Scientist: A tryptophan sits on one of the target's helices, right in the binding site. The target is the motility quorum-sensing regulator, the toxin partner of MqsA, from an unclassified Butyrivibrio, and this sequence may be just one domain of it: MPDVLPPPADKWIVQSELIRIKLILDNPQNVTFAGERNKNMEFLAELGITPEGCFTYLRQMSYKNYLSGPTNDRDTDDKACIWEFGLVIECTNVYVKIKHLSDEGLLILSFHKAEKPFIFRFS

The starting design is a 74-residue minibinder: QREAESEKTIKEARKARRKLRKRLLKLLRKLDKLDPKSPKGRKIREELRELFKKYEKVVRKLEKRKRKRRRKKR

Predicted complex (target, then binder):
Amino acid sequence: MPDVLPPPADKWIVQSELIRIKLILDNPQNVTFAGERNKNMEFLAELGITPEGCFTYLRQMSYKNYLSGPTNDRDTDDKACIWEFGLVIECTNVYVKIKHLSDEGLLILSFHKAEKPFIFRFS
Amino acid sequence: QREAESEKTIKEARKARRKLRKRLLKLLRKLDKLDPKSPKGRKIREELRELFKKYEKVVRKLEKRKRKRRRKKR
């Protein structure tokens, strides 16, 4: 991980992206949750929620939850599609990583306990 | 009669959500095609914020009615 954070995206860019994400979340058939990742499913079980319950928390995010993005997906070289957010749920820091698959599709790559404290970019 | 009015209200809220979603997506596509810091981009961003407030209000209304329906069934 880099020792120096990249500059944040403009606040309005983050706000626009969140609107886009929330519109896609209202079409859950277009949202893929990475259930094959043990961290994700174990954390959902700890909270006692389903992936649909995860979408409820994601729909409540604002620009204040923004951590990083857009960045490229290192695995596919897809450009400027990865967005990272931080949530606090029941006093637990929750790391969120979302990939845009298309204008109408999302992949939720991470929804689990954060391993580091968050550095929120906006207040 | 109350039941029928409640179902009509939910149907109208769902229609409003679909219409608002369509308009929001159209604005986002327009914003993608221009300089968002330009005067035109600024107007689109303001319109987007206001329209999304309306969208969220409709979504919250639908969620509250979903909870009330569940309670009424009991």
């Amino acid at each position: 991980m880099p020792d120096v954070l990249p500059p944040p995206a403009d606040k309005w860019i983050v706000q626009s992206e969140l609107i886009r994400i929330k519109l896609i979340l209202d079409n859950p058939q277009n949202v893929t949750f990475a259930g094959e990742r043990n961290k994700n499913m174990e954390f959902l079980a700890e909270l006692g929620i389903t992936p649909e319950g995860c979408f409820t928390y994601l729909r409540q995010m604002s620009y204040k939850n923004y951590l990083s993005g857009p960045t490229n997906d290192r695995d596919t070289d897809d450009k400027a599609c990865i967005w990272e957010f931080g949530l606090v749920i029941e006093c637990t820091n929750v790391y969120v990583k979302i990939k845009h698959l298309s204008d109408e599709g999302l992949l939720i790559l991470s929804f689990h306990k954060a391993e580091k404290p968050f550095i929120f970019r906006f207040s | 009669q109350r039941e029928a009015e409640s179902e009509k209200t939910i149907k109208e809220a769902r229609k409003a959500r679909r219409k608002l979603r369509k308009r929001l997506l159209k604005l986002l596509r327009k914003l993608d095609k221009l300089d968002p810091k330009s005067p035109k981009g600024r107007k689109i961003r303001e319109e987007l914020r206001e329209l999304f407030k309306k969208y969220e209000k409709v979504v919250r209304k639908l969620e509250k009615r979903k909870r009330k329906r569940r309670r009424k069934k009991r």

How do they meet?

Colleague: Structures and outcomes here are all computed predictions, with no binding measured. Two binder helices and their connecting loop lie against the target. That tryptophan, Trp12, shares a largely helical surface with the nonpolar Ile13, Ile19 and Leu23 and the charged Arg20, Lys22 and Asp26.

Scientist: One candidate changes the binder's Arg45 to Phe and Lys53 to Pro, both in the second helix. Arg45 rests against the target's Trp12, while Lys53 has no lasting contact. What happens?

Colleague: Predicted binding is much stronger, and this becomes the running best. Phe45 lies against Trp12 and also reaches the target's Gln15, while Pro53 makes no steady contact. An aromatic ring plausibly suits the tryptophan better than a flexible, charged chain does. But proline can bend a helix, and the two substitutions arrive together, so neither can take the credit alone.

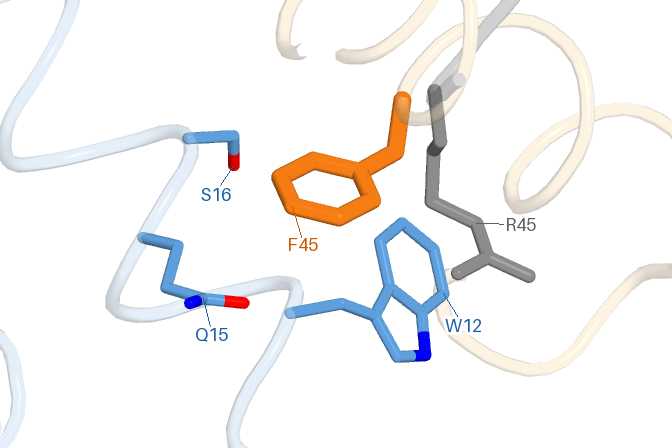
Arg45 to Phe beside the target's Trp12, Gln15 and Ser16, with the old side chain gray, the new one orange and target residues blue. These views use one predicted model apiece and draw its polar contacts as dashes; a bond that most other predictions lack is treated as absent in the text.

Scientist: What about Arg21 to Asp with Glu56 to Asp? In the binder's first helix, Arg21 leans on the target's Leu23 and hydrogen-bonds to its backbone. Glu56, in the second, grazes the target's Lys22.

Colleague: Binding is predicted to be far weaker, and both are dropped. The binder has no reliable placement, so the new contacts are unknown. Aspartate cannot donate arginine's hydrogen bond, which may matter, but Asp56 could share the blame.

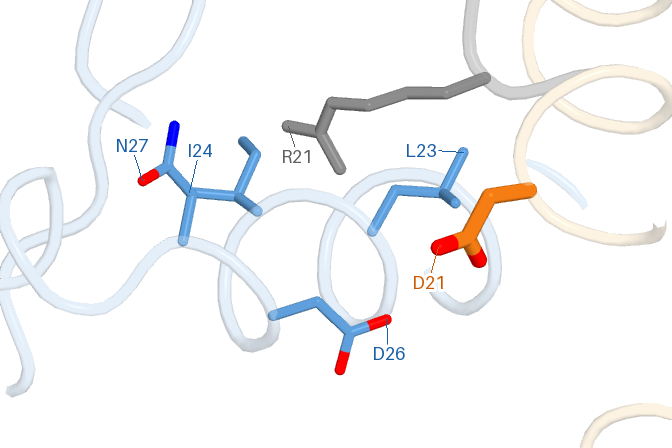
Arg21 to Asp near the target's Leu23, Ile24, Asp26 and Asn27.

Scientist: Near the binder's far end, Lys68 and Lys73 have no regular partner on the target. Suppose Lys68 goes to Glu and Lys73 to Arg?

Colleague: Predicted binding is about the same, so the running best stands. Neither new residue engages the target, which probably explains why even a charge reversal passes unnoticed.

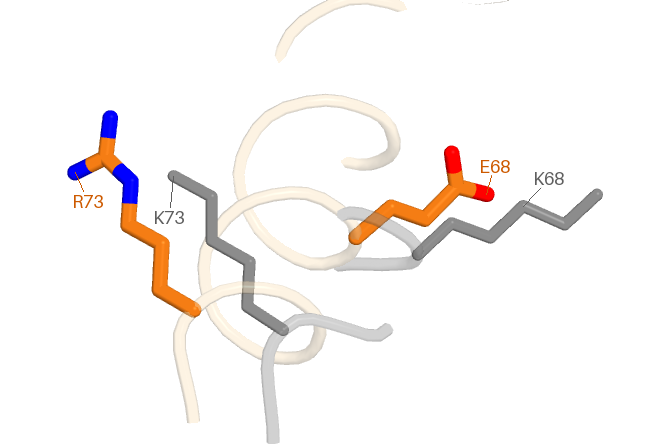
Lys68 to Glu and Lys73 to Arg, with no target residue near enough to draw.

Scientist: The binder's Leu28, in the first helix, nestles against the target's Ser16 and Arg20. How does Leu28 to Glu fare?

Colleague: It gives weaker predicted binding and is set aside. Glu28 loses both contacts and only brushes the target's Ile19. An acid might seem a natural partner for Arg20, but no salt bridge appears. The position seems to need nonpolar bulk against the arginine's carbon chain.

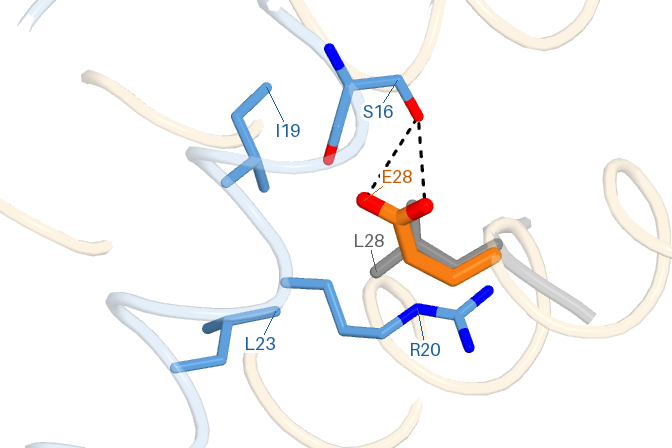
Leu28 to Glu among the target's Ser16, Ile19, Arg20 and Leu23.

Scientist: Glu63, in the binder's second helix, sits near a like charge, the target's Asp26. What does Glu63 to Arg do?

Colleague: Predicted binding hardly moves, and Glu63 stays. Arg63 forms a salt bridge with Asp26 but also approaches the target's positive Arg59. One repulsion may simply be traded for another.

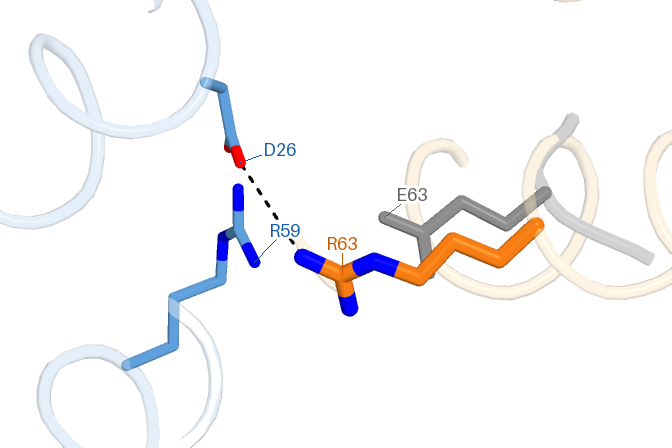
Glu63 to Arg with the target's Asp26 and Arg59.

Scientist: Back at the binder's Leu28, with its contacts to the target's Ser16 and Arg20, what about Leu28 to Val?

Colleague: The prediction is for weaker binding, so leucine remains. Val28 still touches Arg20 but loses Ser16. Together with the glutamate result, this suggests the position needs both leucine's nonpolar character and its reach.

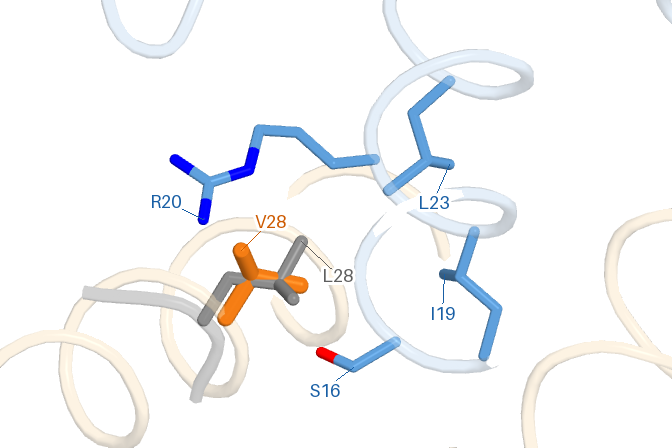
Leu28 to Val among the target's Ser16, Ile19, Arg20 and Leu23.

Scientist: In the running best, Leu31 of the binder's first helix contacts the target's Trp12, and Pro36 in the loop contacts its Ile13. What follows from Leu31 to Thr with Pro36 to Leu?

Colleague: Modelled binding weakens, and the pair is not kept. Thr31 leaves Trp12 and just skims the target's Arg20, while Leu36 touches both Trp12 and Ile13. The smaller, polar threonine may cover the tryptophan poorly, or the loop may miss proline's rigidity. This candidate cannot separate the two.

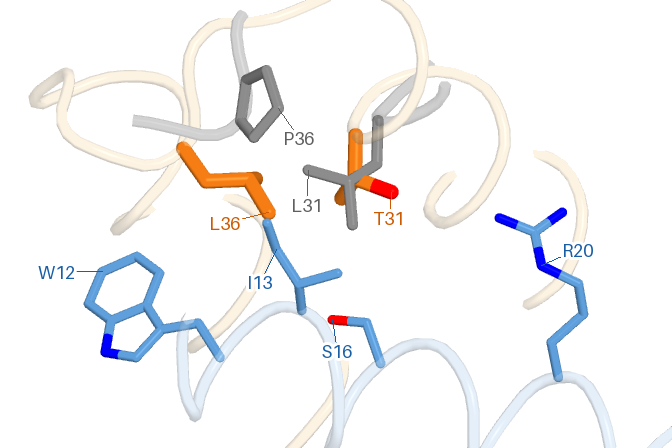
Pro36 to Leu and Leu31 to Thr near the target's Trp12, Ile13, Ser16 and Arg20.

Scientist: And Ala13 to Leu in the binder's first helix, with Arg69 to Ile in its second? Neither original has a steady target contact.

Colleague: There is no real change in predicted binding, and neither is adopted. The replacements also stay clear of the target, so their added nonpolar surface presumably has nothing to bury itself against.

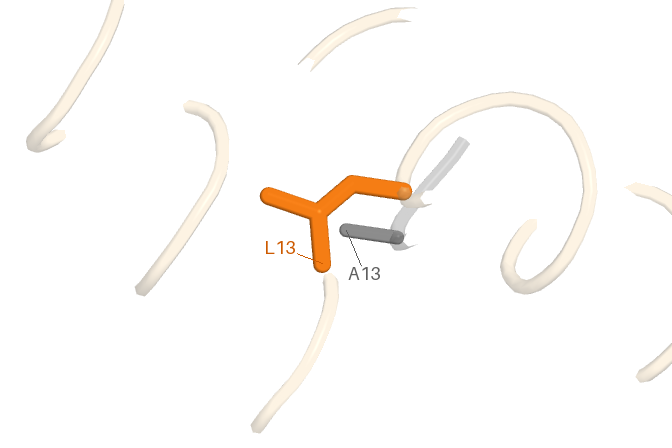
Ala13 to Leu, with no target residue close enough to show.

Scientist: Asp32, in the binder's first helix, forms a salt bridge with the target's Arg20 and lies near its acidic Asp103. How about Asp32 to Glu?

Colleague: The two come out about level in predicted binding, so aspartate stays. Glu32 keeps the bridge and is no longer close to Asp103. Either acid seems able to serve Arg20.

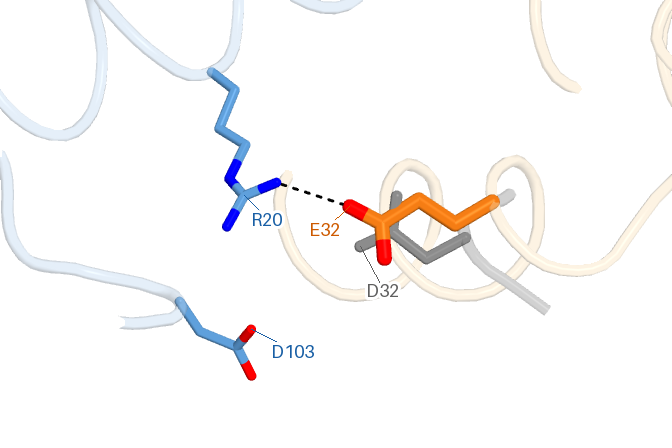
Asp32 to Glu with the target's Arg20 and Asp103.

Scientist: The binder's Val59, in the second helix, makes only glancing contact with the target's Asp26. What comes of Val59 to Ala?

Colleague: Predicted binding is stronger, and Ala59 joins Phe45 and Pro53 in the new running best. Alanine touches Asp26 just as lightly, so the contacts don't explain the gain. It does favor a helix more than valine does, which is one possible reason.

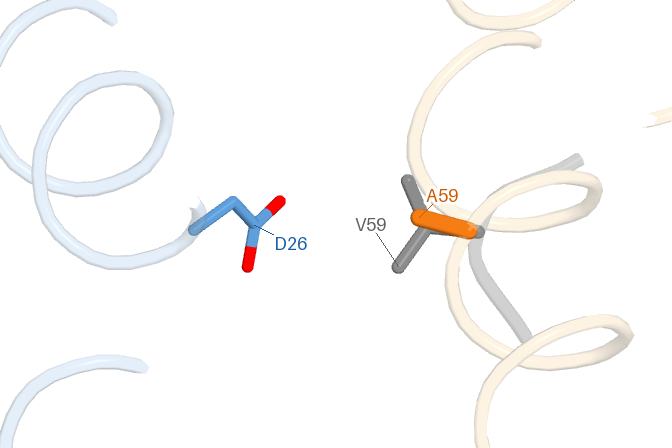
Val59 to Ala beside the target's Asp26.

Scientist: On this running best, the binder's Glu63 has no steady target contact. How does Glu63 to Arg do here?

Colleague: It leaves predicted binding essentially unchanged and is not retained. Arg63 bridges to the target's Asp26 and presses against its like-charged Arg59. Meanwhile the binder's Phe52 loses contact with the target's Leu23, and its Tyr55 no longer packs against Asp26. Those costs may offset the new bridge.

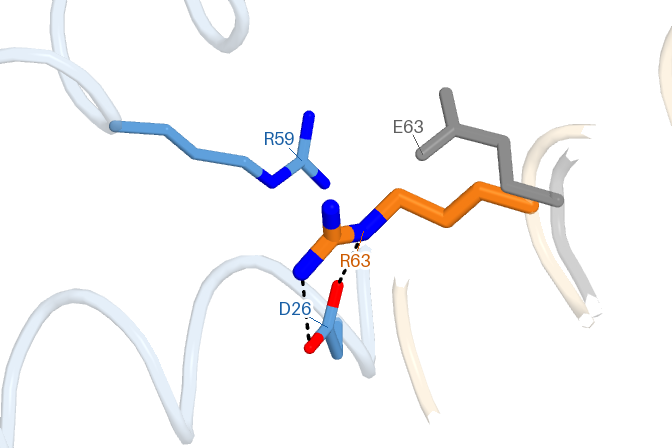
Glu63 to Arg near the target's Asp26 and Arg59.

Scientist: What about Gln1 to Met, at the binder's tip, where the glutamine holds no contact with the target?

Colleague: Binding is expected to be much the same, and Gln1 remains. Methionine finds no partner either, as one might expect outside the interface.

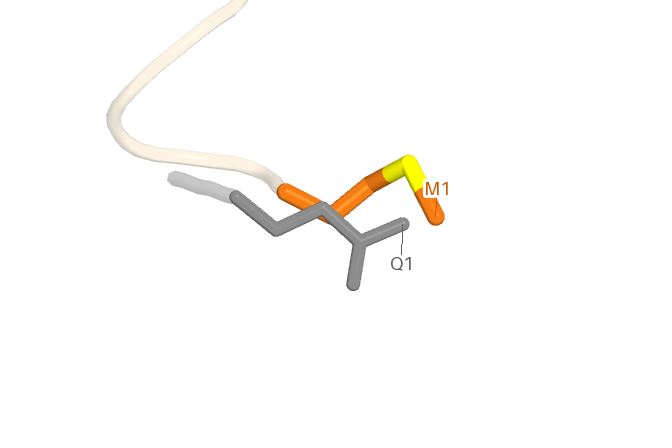
Gln1 to Met, with the old binder laid onto the new pose and no target residue in range.

Scientist: Lys37, in the binder's loop, brushes the target's Asp10 and Trp12. What does Lys37 to Arg bring?

Colleague: Predicted binding holds steady, and the running best keeps lysine. Arg37 has the same charge and the same faint contacts, so the target probably sees little difference.

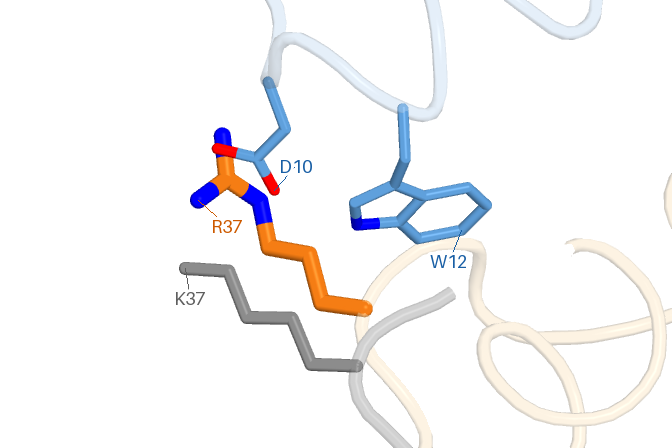
Lys37 to Arg near the target's Asp10 and Trp12.

Scientist: Take Lys11 to Ala and Ala16 to Ile, both in the binder's first helix and neither in steady touch with the target. What then?

Colleague: The computed binding is similar, so both are left behind. Neither new side chain reaches the target. Elsewhere the binder's Arg60 gains a salt bridge with the target's Asp26, with no apparent benefit.

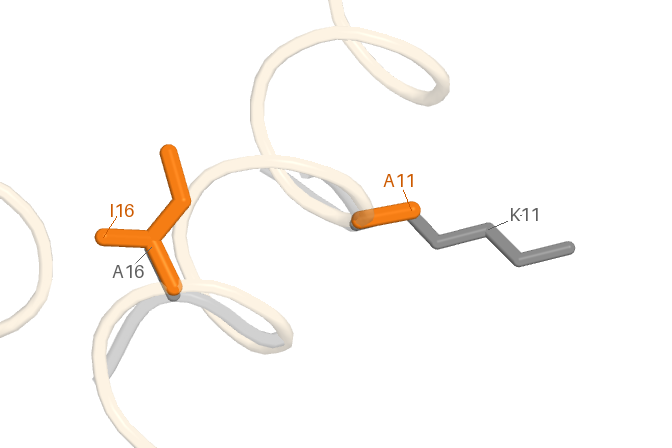
Lys11 to Ala and Ala16 to Ile, with no target residue nearby to draw.

Scientist: The binder's Tyr55, in the second helix, lies against the target's Leu23 and Asp26 and hydrogen-bonds to that aspartate. How does Tyr55 to Phe turn out?

Colleague: Weaker binding is predicted, and tyrosine stays. Phe55 keeps both packing contacts but has no hydroxyl for the hydrogen bond. Since that group is the only chemical difference, the bond to Asp26 very likely contributes.

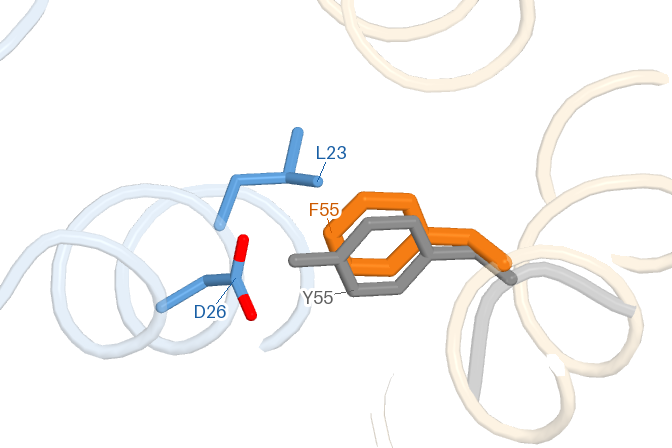
Tyr55 to Phe against the target's Leu23 and Asp26.

Scientist: In the same binder helix, Phe45 covers the target's Trp12 and Gln15, and Phe52 spans its Ile19, Lys22 and Leu23. What about Phe45 to Leu with Phe52 to Met?

Colleague: This candidate is weaker in predicted binding, so both rings remain. Leu45 keeps Trp12 but loses Gln15, and Met52 keeps Ile19 and Lys22 but loses Leu23. Broad rings appear to cover this surface better, though the loss cannot be assigned to either position.

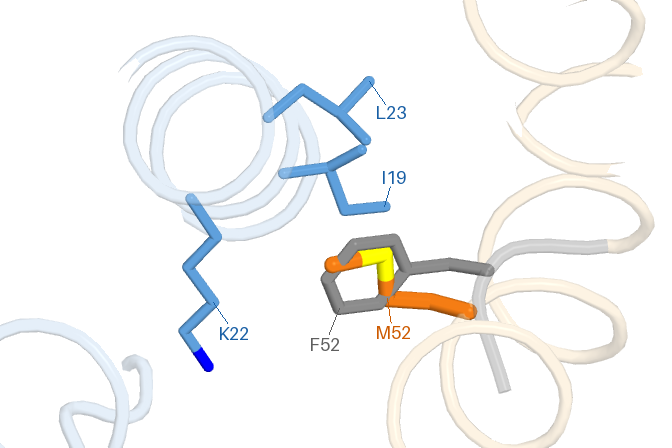
Phe52 to Met with the target's Ile19, Lys22 and Leu23.

Scientist: Leu25, in the binder's first helix, touches the target's Leu23 and Glu104. And if Leu25 goes to Ile?

Colleague: Little changes in predicted binding, and leucine is retained. Ile25 only grazes Leu23 and loses Glu104, which suggests that a close fit here is not critical.

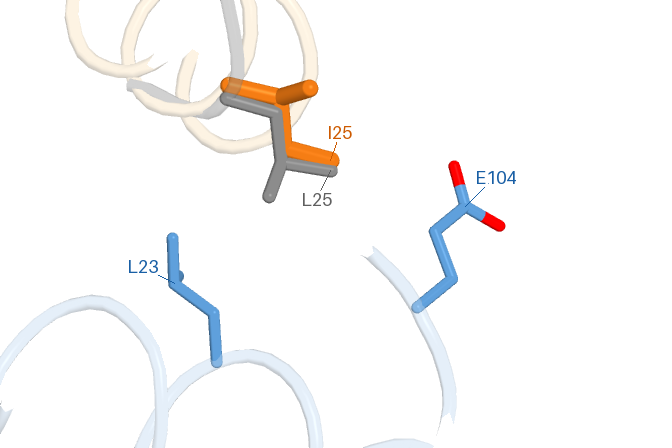
Leu25 to Ile near the target's Leu23 and Glu104.

Scientist: In the binder's loop, Pro36 now rests on the target's Trp12 and Ile13, while Lys37 skims its Asp10 and Trp12. What happens with Pro36 to Asp and Lys37 to Met?

Colleague: Predicted binding stays roughly where it is, and the running best is unchanged. Neither new residue holds a target contact, and the binder's Glu56 comes near the target's like-charged Asp26. The loop contacts seem dispensable. That points toward Thr31 as the trouble in the earlier pairing with Leu36, without proving it.

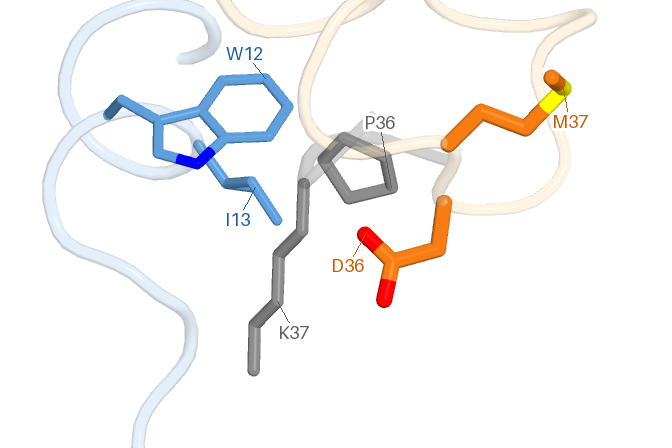
Lys37 to Met and Pro36 to Asp near the target's Trp12 and Ile13, with the old binder laid onto the new pose.

Scientist: With Ala59 in place, the binder's Asp32 still bridges to the target's Arg20 and sits near its Asp103. What does Asp32 to Glu do now?

Colleague: Predicted binding is comparable, and aspartate stays. Glu32 keeps the bridge and adds packing against Arg20, but remains near Asp103. The binder's Glu56 approaches the target's Asp26, and its Arg60 forms a salt bridge there. Again, the length of the acid seems to matter little.

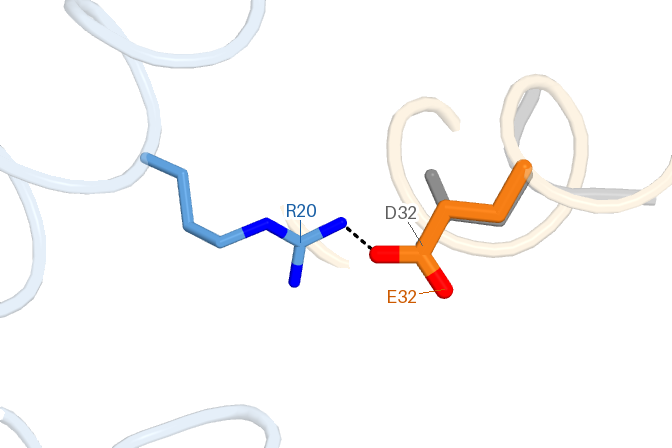
Asp32 to Glu beside the target's Arg20.

Scientist: So which design is best overall?

Colleague: The one carrying Arg45 to Phe, Lys53 to Pro and Val59 to Ala. Its predicted binding is far stronger than the starting design's, and its interface is modelled with confidence. Its sequence is: QREAESEKTIKEARKARRKLRKRLLKLLRKLDKLDPKSPKGRKIFEELRELFPKYEKVARKLEKRKRKRRRKKR

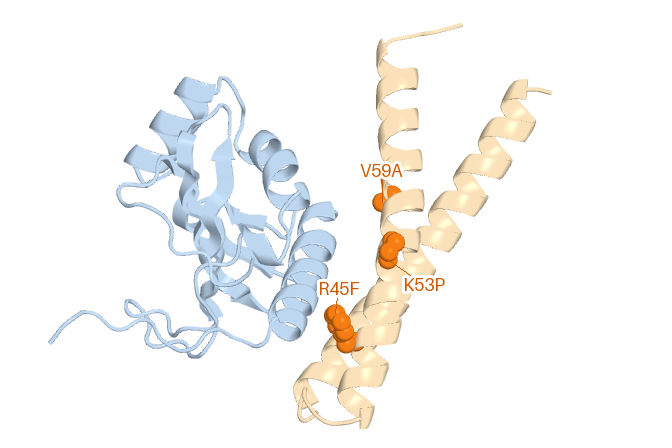
The whole final complex, with the target pale blue, the binder pale orange and the side chains that differ from the start as orange spheres.

Scientist: What does this target want from a binder?

Colleague: The predictions favor nonpolar cover along its helical face, anchored by a few polar contacts. On the binder's second helix, that means aromatic rings at 45, over the target's Trp12 and Gln15, and at 52, over its Ile19, Lys22 and Leu23, although those two are only tested together. Position 55 favors tyrosine, with its hydroxyl reaching the target's Asp26, and 59 favors alanine over valine. Pro53 comes along with Phe45, and its own role is unresolved.

On the binder's first helix, the predictions favor leucine at 28, against the target's Ser16 and Arg20. Either acid at 32 can pair with Arg20. Arg21, which bonds to the backbone of the target's Leu23, and Leu31 look worth keeping, though the evidence comes from paired substitutions. The binder's Leu24 also touches Leu23, and its Arg29 bridges to the target's Asp103 and Glu104, but neither is tested.

The predictions argue against shortening or charging position 28, removing the hydroxyl at 55, giving up both rings at 45 and 52, or placing aspartates at 21 and 56 together. Extra salt bridges to the target's Asp26 and substitutions toward the binder's ends bring no predicted gain.